Researcher: An aspartate in a loop of the target, a Uma2 family endonuclease, stands out because both chains of our antibody Fv hydrogen-bond to it.
The target sequence is: MPHFFSDTGPKFRTYAAAGIPVYVLIDRHTKTAHCYTDPVLPGDDPTEACYQTDEKVNLGDPLPLPAPYPTLDTAPFRGD
The starting Fv is: VH: EVQLVQSGAEVKKPGESLKISCKGSGYTFTSYGIHWVRQAPGQRLEWMGSIHTESGAPAYNQKFKDRFVFSLDTSVSTAYLQISSLKAEDTAVYYCARLSFTIFDYWGQGTTVTVSS VL: DIQMTQSPSSVSASVGDRVTITCSASQGIGSYLNWYQQKPGKAPKLLIYHASYLQSGVPSRFSGSGSGTDFTLTISSLQPEDFATYYCQYNYGYPYTFGGGTKLEIK

This is the structural model for those sequences.
């Protein structure tokens, strides 16, 4: 189940540490959208938890998501 | 075209070390984790662990936390598996694979390692 | 850790046969299961992901079904190139685990 969030670092590590398999981030600072997958907990240390795969697109481009989710239209998030 | 190309077969004696390379091409190497999978002769595939290709942080299956070291050289888009203090039981084919979303979509051709006296 | 049990361990079949391979998880895993095909001396190739989705380029005679603990790979009409070993793989979280494999042989 994907989680849609905007500009949140604390949720990235919390979700990775909890093993949430798909994490979607709209990053307005970099103007990109990310589908993060492959959560890992290096050395069983929650402060080092991360996602090892970053499927990234520029806002405005379609963002592919894993099954069963459809491709995300990111055009509504573009603020130009 | 996405490719993962591994270094060639190794024949070693017990107690020696080796380092297998896995070079990725045709994609942004640092956007996809590299995973290592072992297959001993006639046995099932075993997931050994992974390495975060942007940071170099490894995560090991607890079964493989001893004598196995994952590392990177991102300047040449290459992941490495180092095995030290080789034992006969380390005889296997070692694969690298890229994880995209939740699937191993591309695999290296495998590196056959034979450890014998 | 999630244990994956495949059955049967081997199947003898003829070209044109319908073949069914099963995979059972030690606890509920939703639909977080992939199927791979491996031919001798080759790396595994993804066939089915998320229990039932067909990978691009894979023939439609392959299908996957199941959720929770019990999963099935079906080949509707066996072709000569389908003789291989088939593995299921749990992929929700660490550690990833593979089933023991089902070797599909020519009768």
């Amino acid at each position: 189940m994907p989680h849609f969030f905007s500009d949140t670092g604390p949720k990235f590590r919390t979700y990775a540490a909890a093993g949430i398999p798909v994490y979607v981030l709209i990053d307005r600072h970099t103007k990109t959208a990310h589908c993060y997958t492959d959560p890992v907990l290096p050395g069983d240390d929650p402060t080092e938890a991360c996602y090892q795969t970053d499927e990234k697109v520029n806002l405005g481009d379609p963002l592919p998501l894993p099954a069963p989710y459809p491709t995300l239209d990111t055009a509504p998030f573009r603020g130009d | 075209e996405v490719q993962l190309v591994q270094s060639g077969a190794e024949v070693k004696k017990p107690g020696e070390s080796l380092k297998i390379s896995c070079k990725g091409s045709g994609y942004t190497f640092t956007s996809y984790g590299i995973h290592w999978v072992r297959q001993a002769p006639g046995q099932r595939l075993e997931w050994m662990g992974s390495i975060h290709t942007e940071s170099g942080a490894p995560a090991y299956n607890q079964k493989f936390k001893d004598r196995f070291v994952f590392s990177l050289d991102t300047s040449v888009s290459t992941a490495y598996l180092q095995i030290s203090s080789l034992k006969a039981e380390d005889t296997a084919v070692y694969y690298c694979a890229r994880l995209s979303f939740t699937i191993f979509d591309y695999w290296g051709q495998g590196t056959t390692v034979t450890v014998s006296s | 850790d999630i244990q994956m049990t495949q059955s049967p361990s081997s199947v003898s079949a003829s070209v044109g046969d319908r073949v069914t391979i099963t995979c059972s998880a030690s606890q509920g895993i939703g639909s977080y299961l992939n199927w791979y095909q491996q031919k001798p001396g080759k790396a595994p190739k993804l066939l089915i992901y998320h229990a039932s989705y067909l990978q691009s380029g894979v023939p439609s005679r392959f299908s996957g079904s199941g959720s929770g603990t019990d999963f099935t790979l079906t080949i509707s009409s066996l072709q000569p190139e389908d003789f291989a070993t088939y593995y299921c793989q749990y992929n929700y979280g660490y550690p990833y685990t593979f089933g023991g494999g089902t070797k599909l042989e020519i009768k």

Modeller: That is target Asp38, numbering sequentially along each chain. Nearby lie a strand carrying Gln52 to Glu55 and a proline-rich loop from Pro64 to Pro68. Every structure here, and every gain, loss or tie, is a computational estimate rather than a measurement.

Researcher: Would heavy-chain His52 to Val with Phe101 to Gln strengthen the grip?

Modeller: Yes, the predicted grip is stronger. Val52 keeps histidine's contacts with target Cys50 and Gln52. Gln101 gives up several of phenylalanine's contacts, but still rests on target Leu65 and Pro66 and hydrogen-bonds to the Pro64 backbone. Heavy-chain Ala57 also meets target Pro42. Neither edit can take sole credit, and both enter the template, our best design so far.

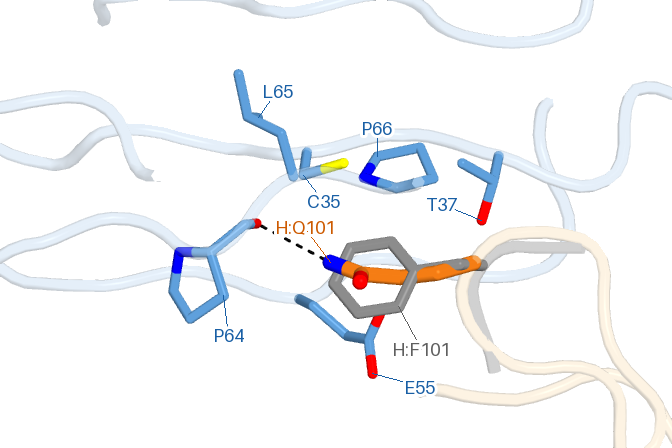
Heavy-chain Phe101 to Gln near target Pro64, Leu65 and Pro66, with the old side chain gray, the new orange and the target blue. The close-ups each come from a single predicted structure, whose polar contacts are dashed; a bond that most other predictions lack is treated as absent in the text.

Researcher: Does light-chain Tyr32 to Phe with Tyr53 to Phe enhance affinity?

Modeller: No, predicted affinity is comparable, so the template stands. Phe53 lies against target Ala67 and Pro68 as tyrosine does, suggesting the ring matters more than the hydroxyl. Light-chain positions 32 and 92 both lose touch with target Pro21, at no evident net cost.

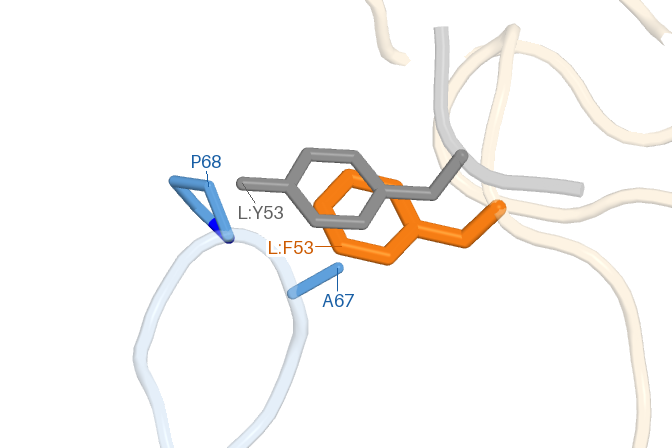
Light-chain Tyr53 to Phe beside target Ala67 and Pro68.

Researcher: Is light-chain His50 to Trp an upgrade?

Modeller: Yes, a predicted upgrade, and it joins the template. Both rings contact target Ala67 and Pro68, but the larger indole probably covers that nonpolar surface more fully.

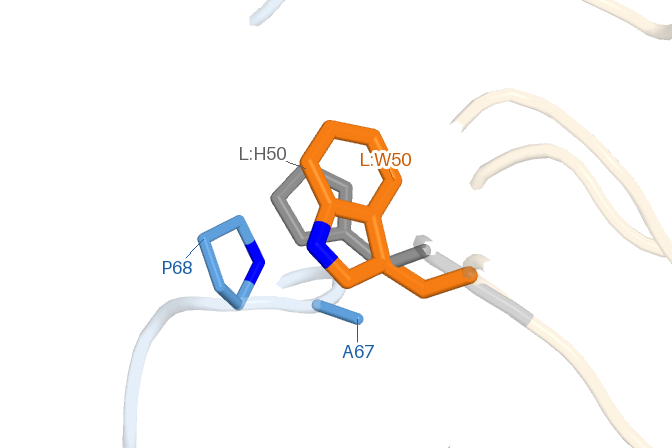
Light-chain His50 to Trp beside target Ala67 and Pro68.

Researcher: Is heavy-chain Gly33 to Phe going to bind worse?

Modeller: Yes, far worse in the prediction, with no reliable binding arrangement. Gly33 makes a backbone-to-backbone hydrogen bond with target Gln52, an approach that probably leaves no room for a ring.

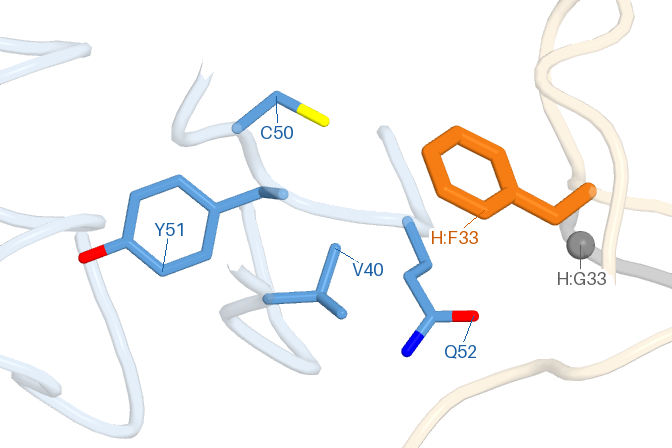
Heavy-chain Gly33 to Phe near target Val40, Cys50, Tyr51 and Gln52.

Researcher: Which way does heavy-chain Thr102 to Tyr push affinity?

Modeller: Up, as modelled, so it enters the template. Tyrosine keeps threonine's backbone hydrogen bond to target Asp38, adds packing against Pro21, Thr37 and Asp38, and hydrogen-bonds to the Pro21 backbone. Its length seems to let it bridge these parts of the site. Light-chain Tyr92 also gains a bond to the backbone of target Gly19.

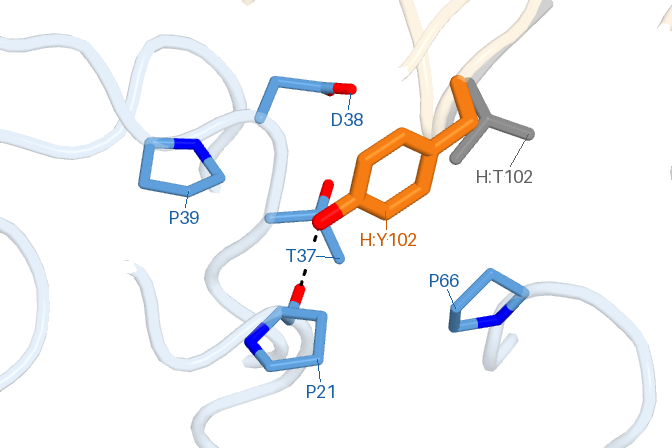
Heavy-chain Thr102 to Tyr near target Pro21, Thr37 and Asp38.

Researcher: Would heavy-chain Ser31 to Tyr with Tyr102 to Asp tighten the hold?

Modeller: No, the predicted hold is far weaker, and the Fv cannot be placed with confidence. In the template, Ser31 touches target Asp54 and pairs with its backbone, where tyrosine might crowd. Asp102 would replace a well-packed ring with a negative charge near target Asp38. Either could be responsible.

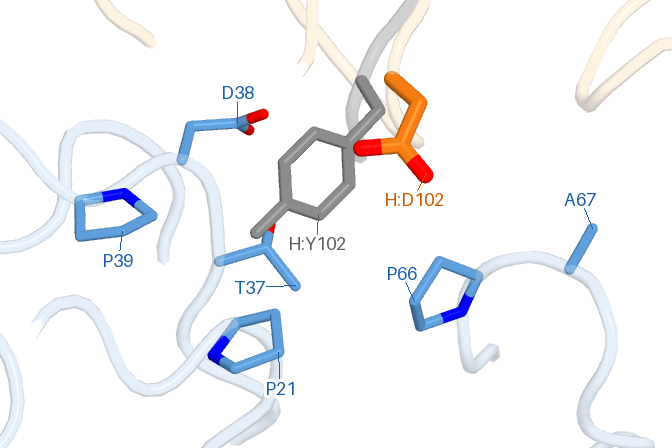
Heavy-chain Tyr102 to Asp, laid onto the template's pose, near target Pro21, Thr37 and Asp38.

Researcher: Does the light-chain Tyr94 to Lys candidate show enhanced affinity?

Modeller: No, computed affinity is greatly diminished, and its position is uncertain. Tyr94 leans on target Val40 and hydrogen-bonds to Gln52. A flexible, charged lysine is probably ill suited to doing both.

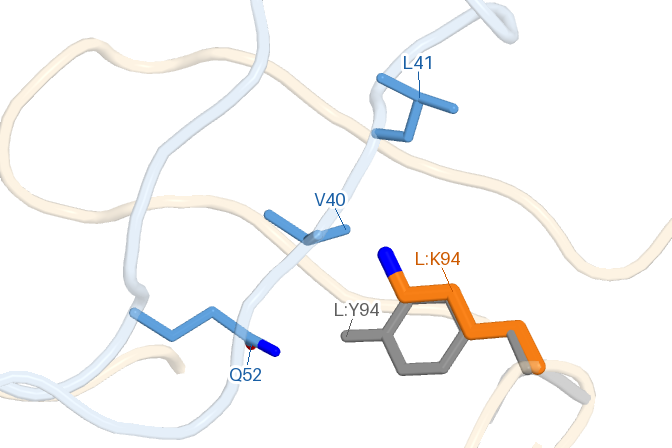
Light-chain Tyr94 to Lys, laid onto the template's pose, near target Val40, Leu41 and Gln52.

Researcher: Is heavy-chain Leu99 to Tyr a step up?

Modeller: No, a predicted downgrade. Leucine packs against target Asp38 and Gln52, while its backbone bonds to Thr53. Tyrosine loses the Gln52 contact, perhaps because a flat ring fits less well. Heavy-chain Ser100 and Gln101 gain contacts with target Glu55, but these do not compensate.

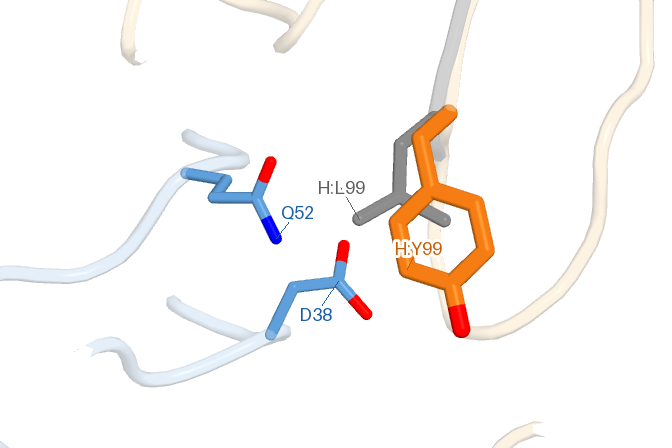
Heavy-chain Leu99 to Tyr beside target Asp38 and Gln52.

Researcher: Will heavy-chain Leu99 to Lys, Ser100 to Asp and Tyr102 to Trp together bind worse?

Modeller: Yes, predicted binding is much worse, and no trustworthy complex emerges. The edits replace leucine's nonpolar packing with a charge, put an acid where serine brushes target Asp38 and Glu55, and remove the hydroxyl of the tyrosine reaching target Pro21. Their effects cannot be separated.

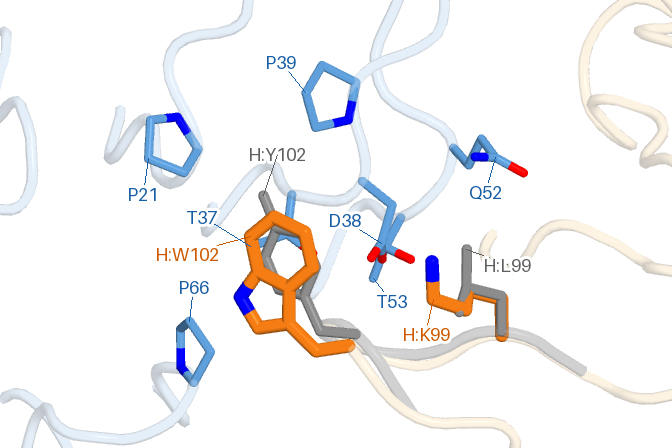
Heavy-chain Tyr102 to Trp and Leu99 to Lys, laid onto the template's pose, near target Pro21, Asp38 and Gln52.

Researcher: What is your view of heavy-chain Gly33 to Arg: affinity up or down?

Modeller: Sharply down in the prediction, again without a dependable placement. With both arginine and phenylalanine faring badly, bulk is the likely obstacle to the backbone pairing with target Gln52.

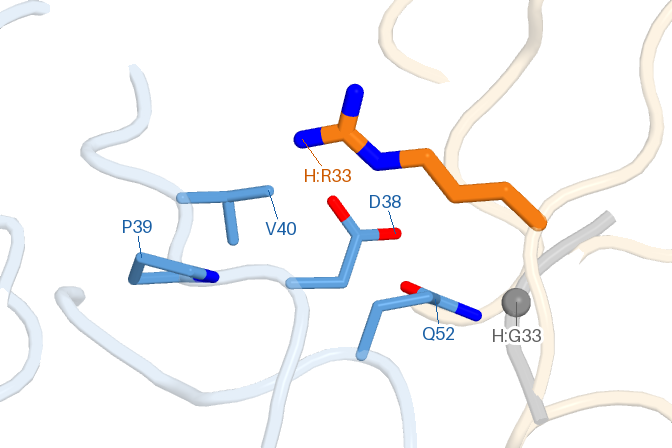
Heavy-chain Gly33 to Arg near target Asp38, Pro39, Val40 and Gln52.

Researcher: Would heavy-chain Gln101 to Gly strengthen binding?

Modeller: No, it weakens the modelled grip. Glycine keeps a backbone bond to target Asp38 and adds one to Thr37, but loses the bond to Pro64 and the packing on Leu65 and Pro66. Reaching that loop appears to need a side chain.

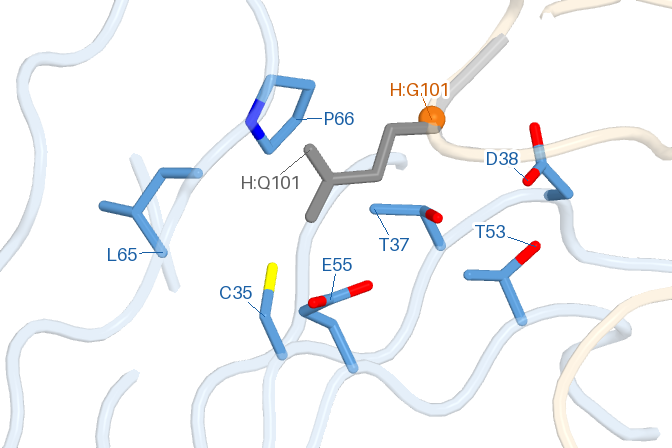
Heavy-chain Gln101 to Gly near target Thr37, Asp38, Leu65 and Pro66.

Researcher: Is affinity enhanced with heavy-chain Leu99 to Thr?

Modeller: No, it is predicted to be diminished. Threonine keeps leucine's partners and adds a hydrogen bond to target Asp38, while heavy-chain Tyr102 picks up target Pro39. The contacts don't explain the loss. Taken with the tyrosine result, it may be that leucine's size and nonpolar shape fill this space best.

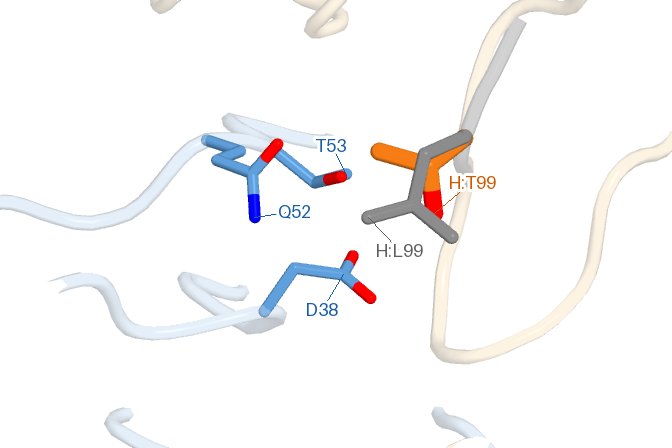
Heavy-chain Leu99 to Thr beside target Asp38, Gln52 and Thr53.

Researcher: Is heavy-chain Leu99 to Phe with light-chain Tyr94 to Leu an upgrade?

Modeller: No, a large predicted downgrade. Phe99 loses target Gln52, as tyrosine does there, and Leu94 holds neither Val40 nor Gln52. Light-chain Tyr92 also drops its bond to target Gly19. New heavy-chain contacts with target Gln52 and Glu55 fall short, and both edits may contribute to the loss.

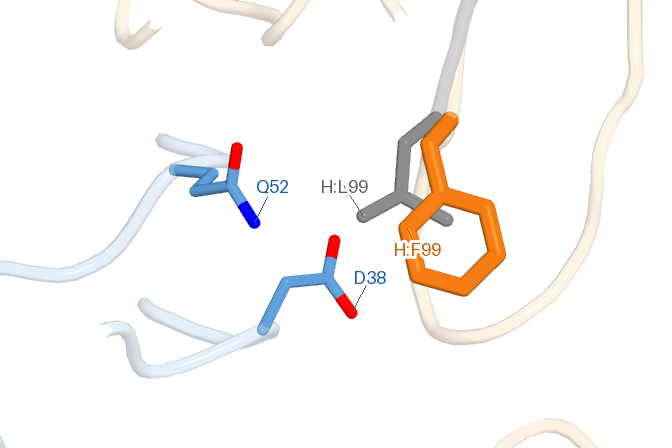
Heavy-chain Leu99 to Phe beside target Asp38 and Gln52.

Researcher: Is the heavy-chain Ser100 to Ile candidate going to bind worse?

Modeller: Yes, it is expected to bind far worse. Serine only grazes target Asp38, Thr53 and Glu55, whereas isoleucine presses against Glu55. Heavy-chain Gln101 trades target Leu65 for Thr37, and heavy-chain Ser31 loses its packing on target Asp54. A branched, nonpolar group in this acidic spot may displace its neighbors.

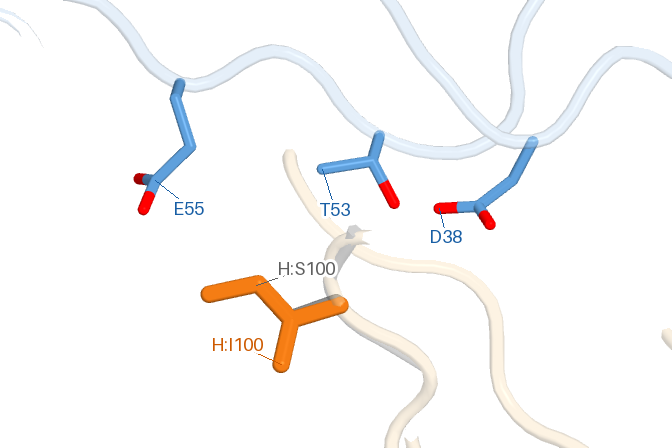
Heavy-chain Ser100 to Ile near target Asp38, Thr53 and Glu55.

Researcher: Do heavy-chain Tyr32 to Lys, Ser55 to Leu and Ile103 to Lys push affinity up or down?

Modeller: Up, by the prediction, and all three enter the template. Lys32 exchanges tyrosine's packing on target Thr53 and Glu55, and its hydrogen bond to the latter, for a salt bridge with Glu55. Leu55 reaches target Cys50, which serine does not, while position 103 has no lasting contact either way. Heavy-chain Ser100 and Gln101 also engage target Glu55. Charge pairing and added packing are plausible causes, but neither is isolated.

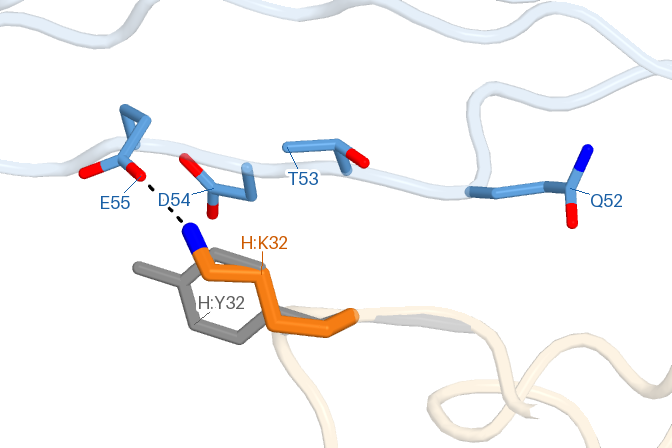
Heavy-chain Tyr32 to Lys beside target Gln52, Thr53, Asp54 and Glu55.

Researcher: Would heavy-chain Tyr102 to Asp alone strengthen the grip?

Modeller: No, the computed grip is far weaker. The backbone bond to target Asp38 survives, but the ring's packing and the bond to Pro21 vanish, and two negative charges now sit close together. Heavy-chain Gln101 gains target Thr37, while light-chain Tyr92 loses target Gly19. Lost packing and repulsion probably both count.

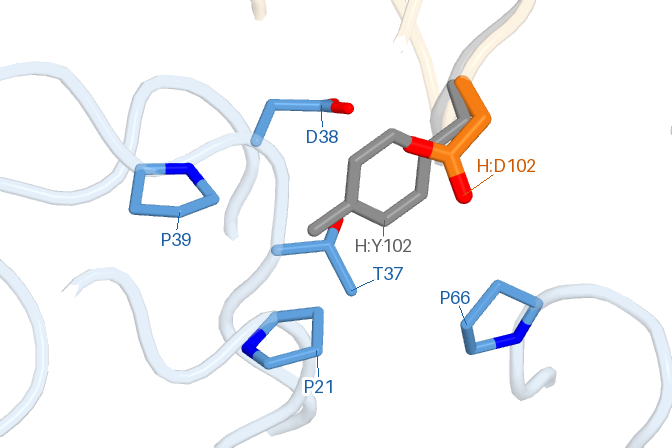
Heavy-chain Tyr102 to Asp near target Pro21, Thr37 and Asp38.

Researcher: Which design comes out best overall?

Modeller: The template carrying heavy-chain Lys32, Val52, Leu55, Gln101, Tyr102 and Lys103, with light-chain Trp50. It is predicted to bind far better than the start, with a confidently modelled interface.
Its sequence is: VH: EVQLVQSGAEVKKPGESLKISCKGSGYTFTSKGIHWVRQAPGQRLEWMGSIVTELGAPAYNQKFKDRFVFSLDTSVSTAYLQISSLKAEDTAVYYCARLSQYKFDYWGQGTTVTVSS VL: DIQMTQSPSSVSASVGDRVTITCSASQGIGSYLNWYQQKPGKAPKLLIYWASYLQSGVPSRFSGSGSGTDFTLTISSLQPEDFATYYCQYNYGYPYTFGGGTKLEIK

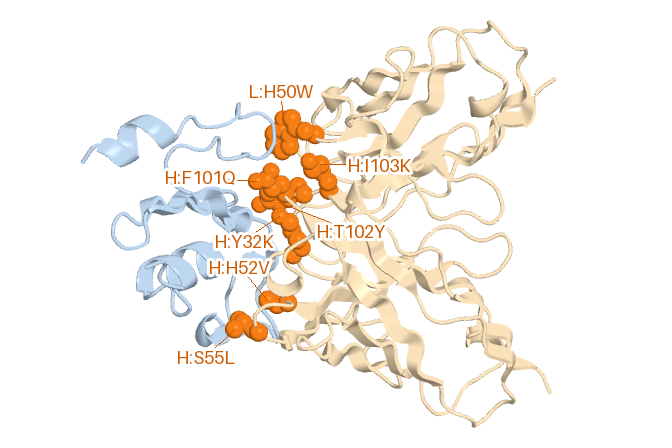
The whole final complex, with the target pale blue, the binder pale orange and side chains that differ from the start as orange spheres.

Researcher: So what does this target want from a binder?

Modeller: The predictions favor close backbone pairing with the target's Gln52 to Asp54 stretch, through heavy-chain Ser31, Gly33 and Leu99. They favor leucine at heavy-chain 99, a small serine at 100, a side chain such as glutamine at 101 to reach target Pro64 to Pro66, and tyrosine at 102 to span target Pro21 and Asp38.

On the light chain, they favor aromatic rings over target Ala67 and Pro68, notably Trp50, and Tyr94 against target Val40 and Gln52. Heavy-chain Lys32 opposite target Glu55, and Val52 and Leu55 against target Cys50, are supported only as parts of combined edits.

The predictions argue against bulk at heavy-chain 33, a ring or threonine at 99, isoleucine at 100, glycine at 101, an acid at 102 beside target Asp38, and giving up the tyrosine at light-chain 94.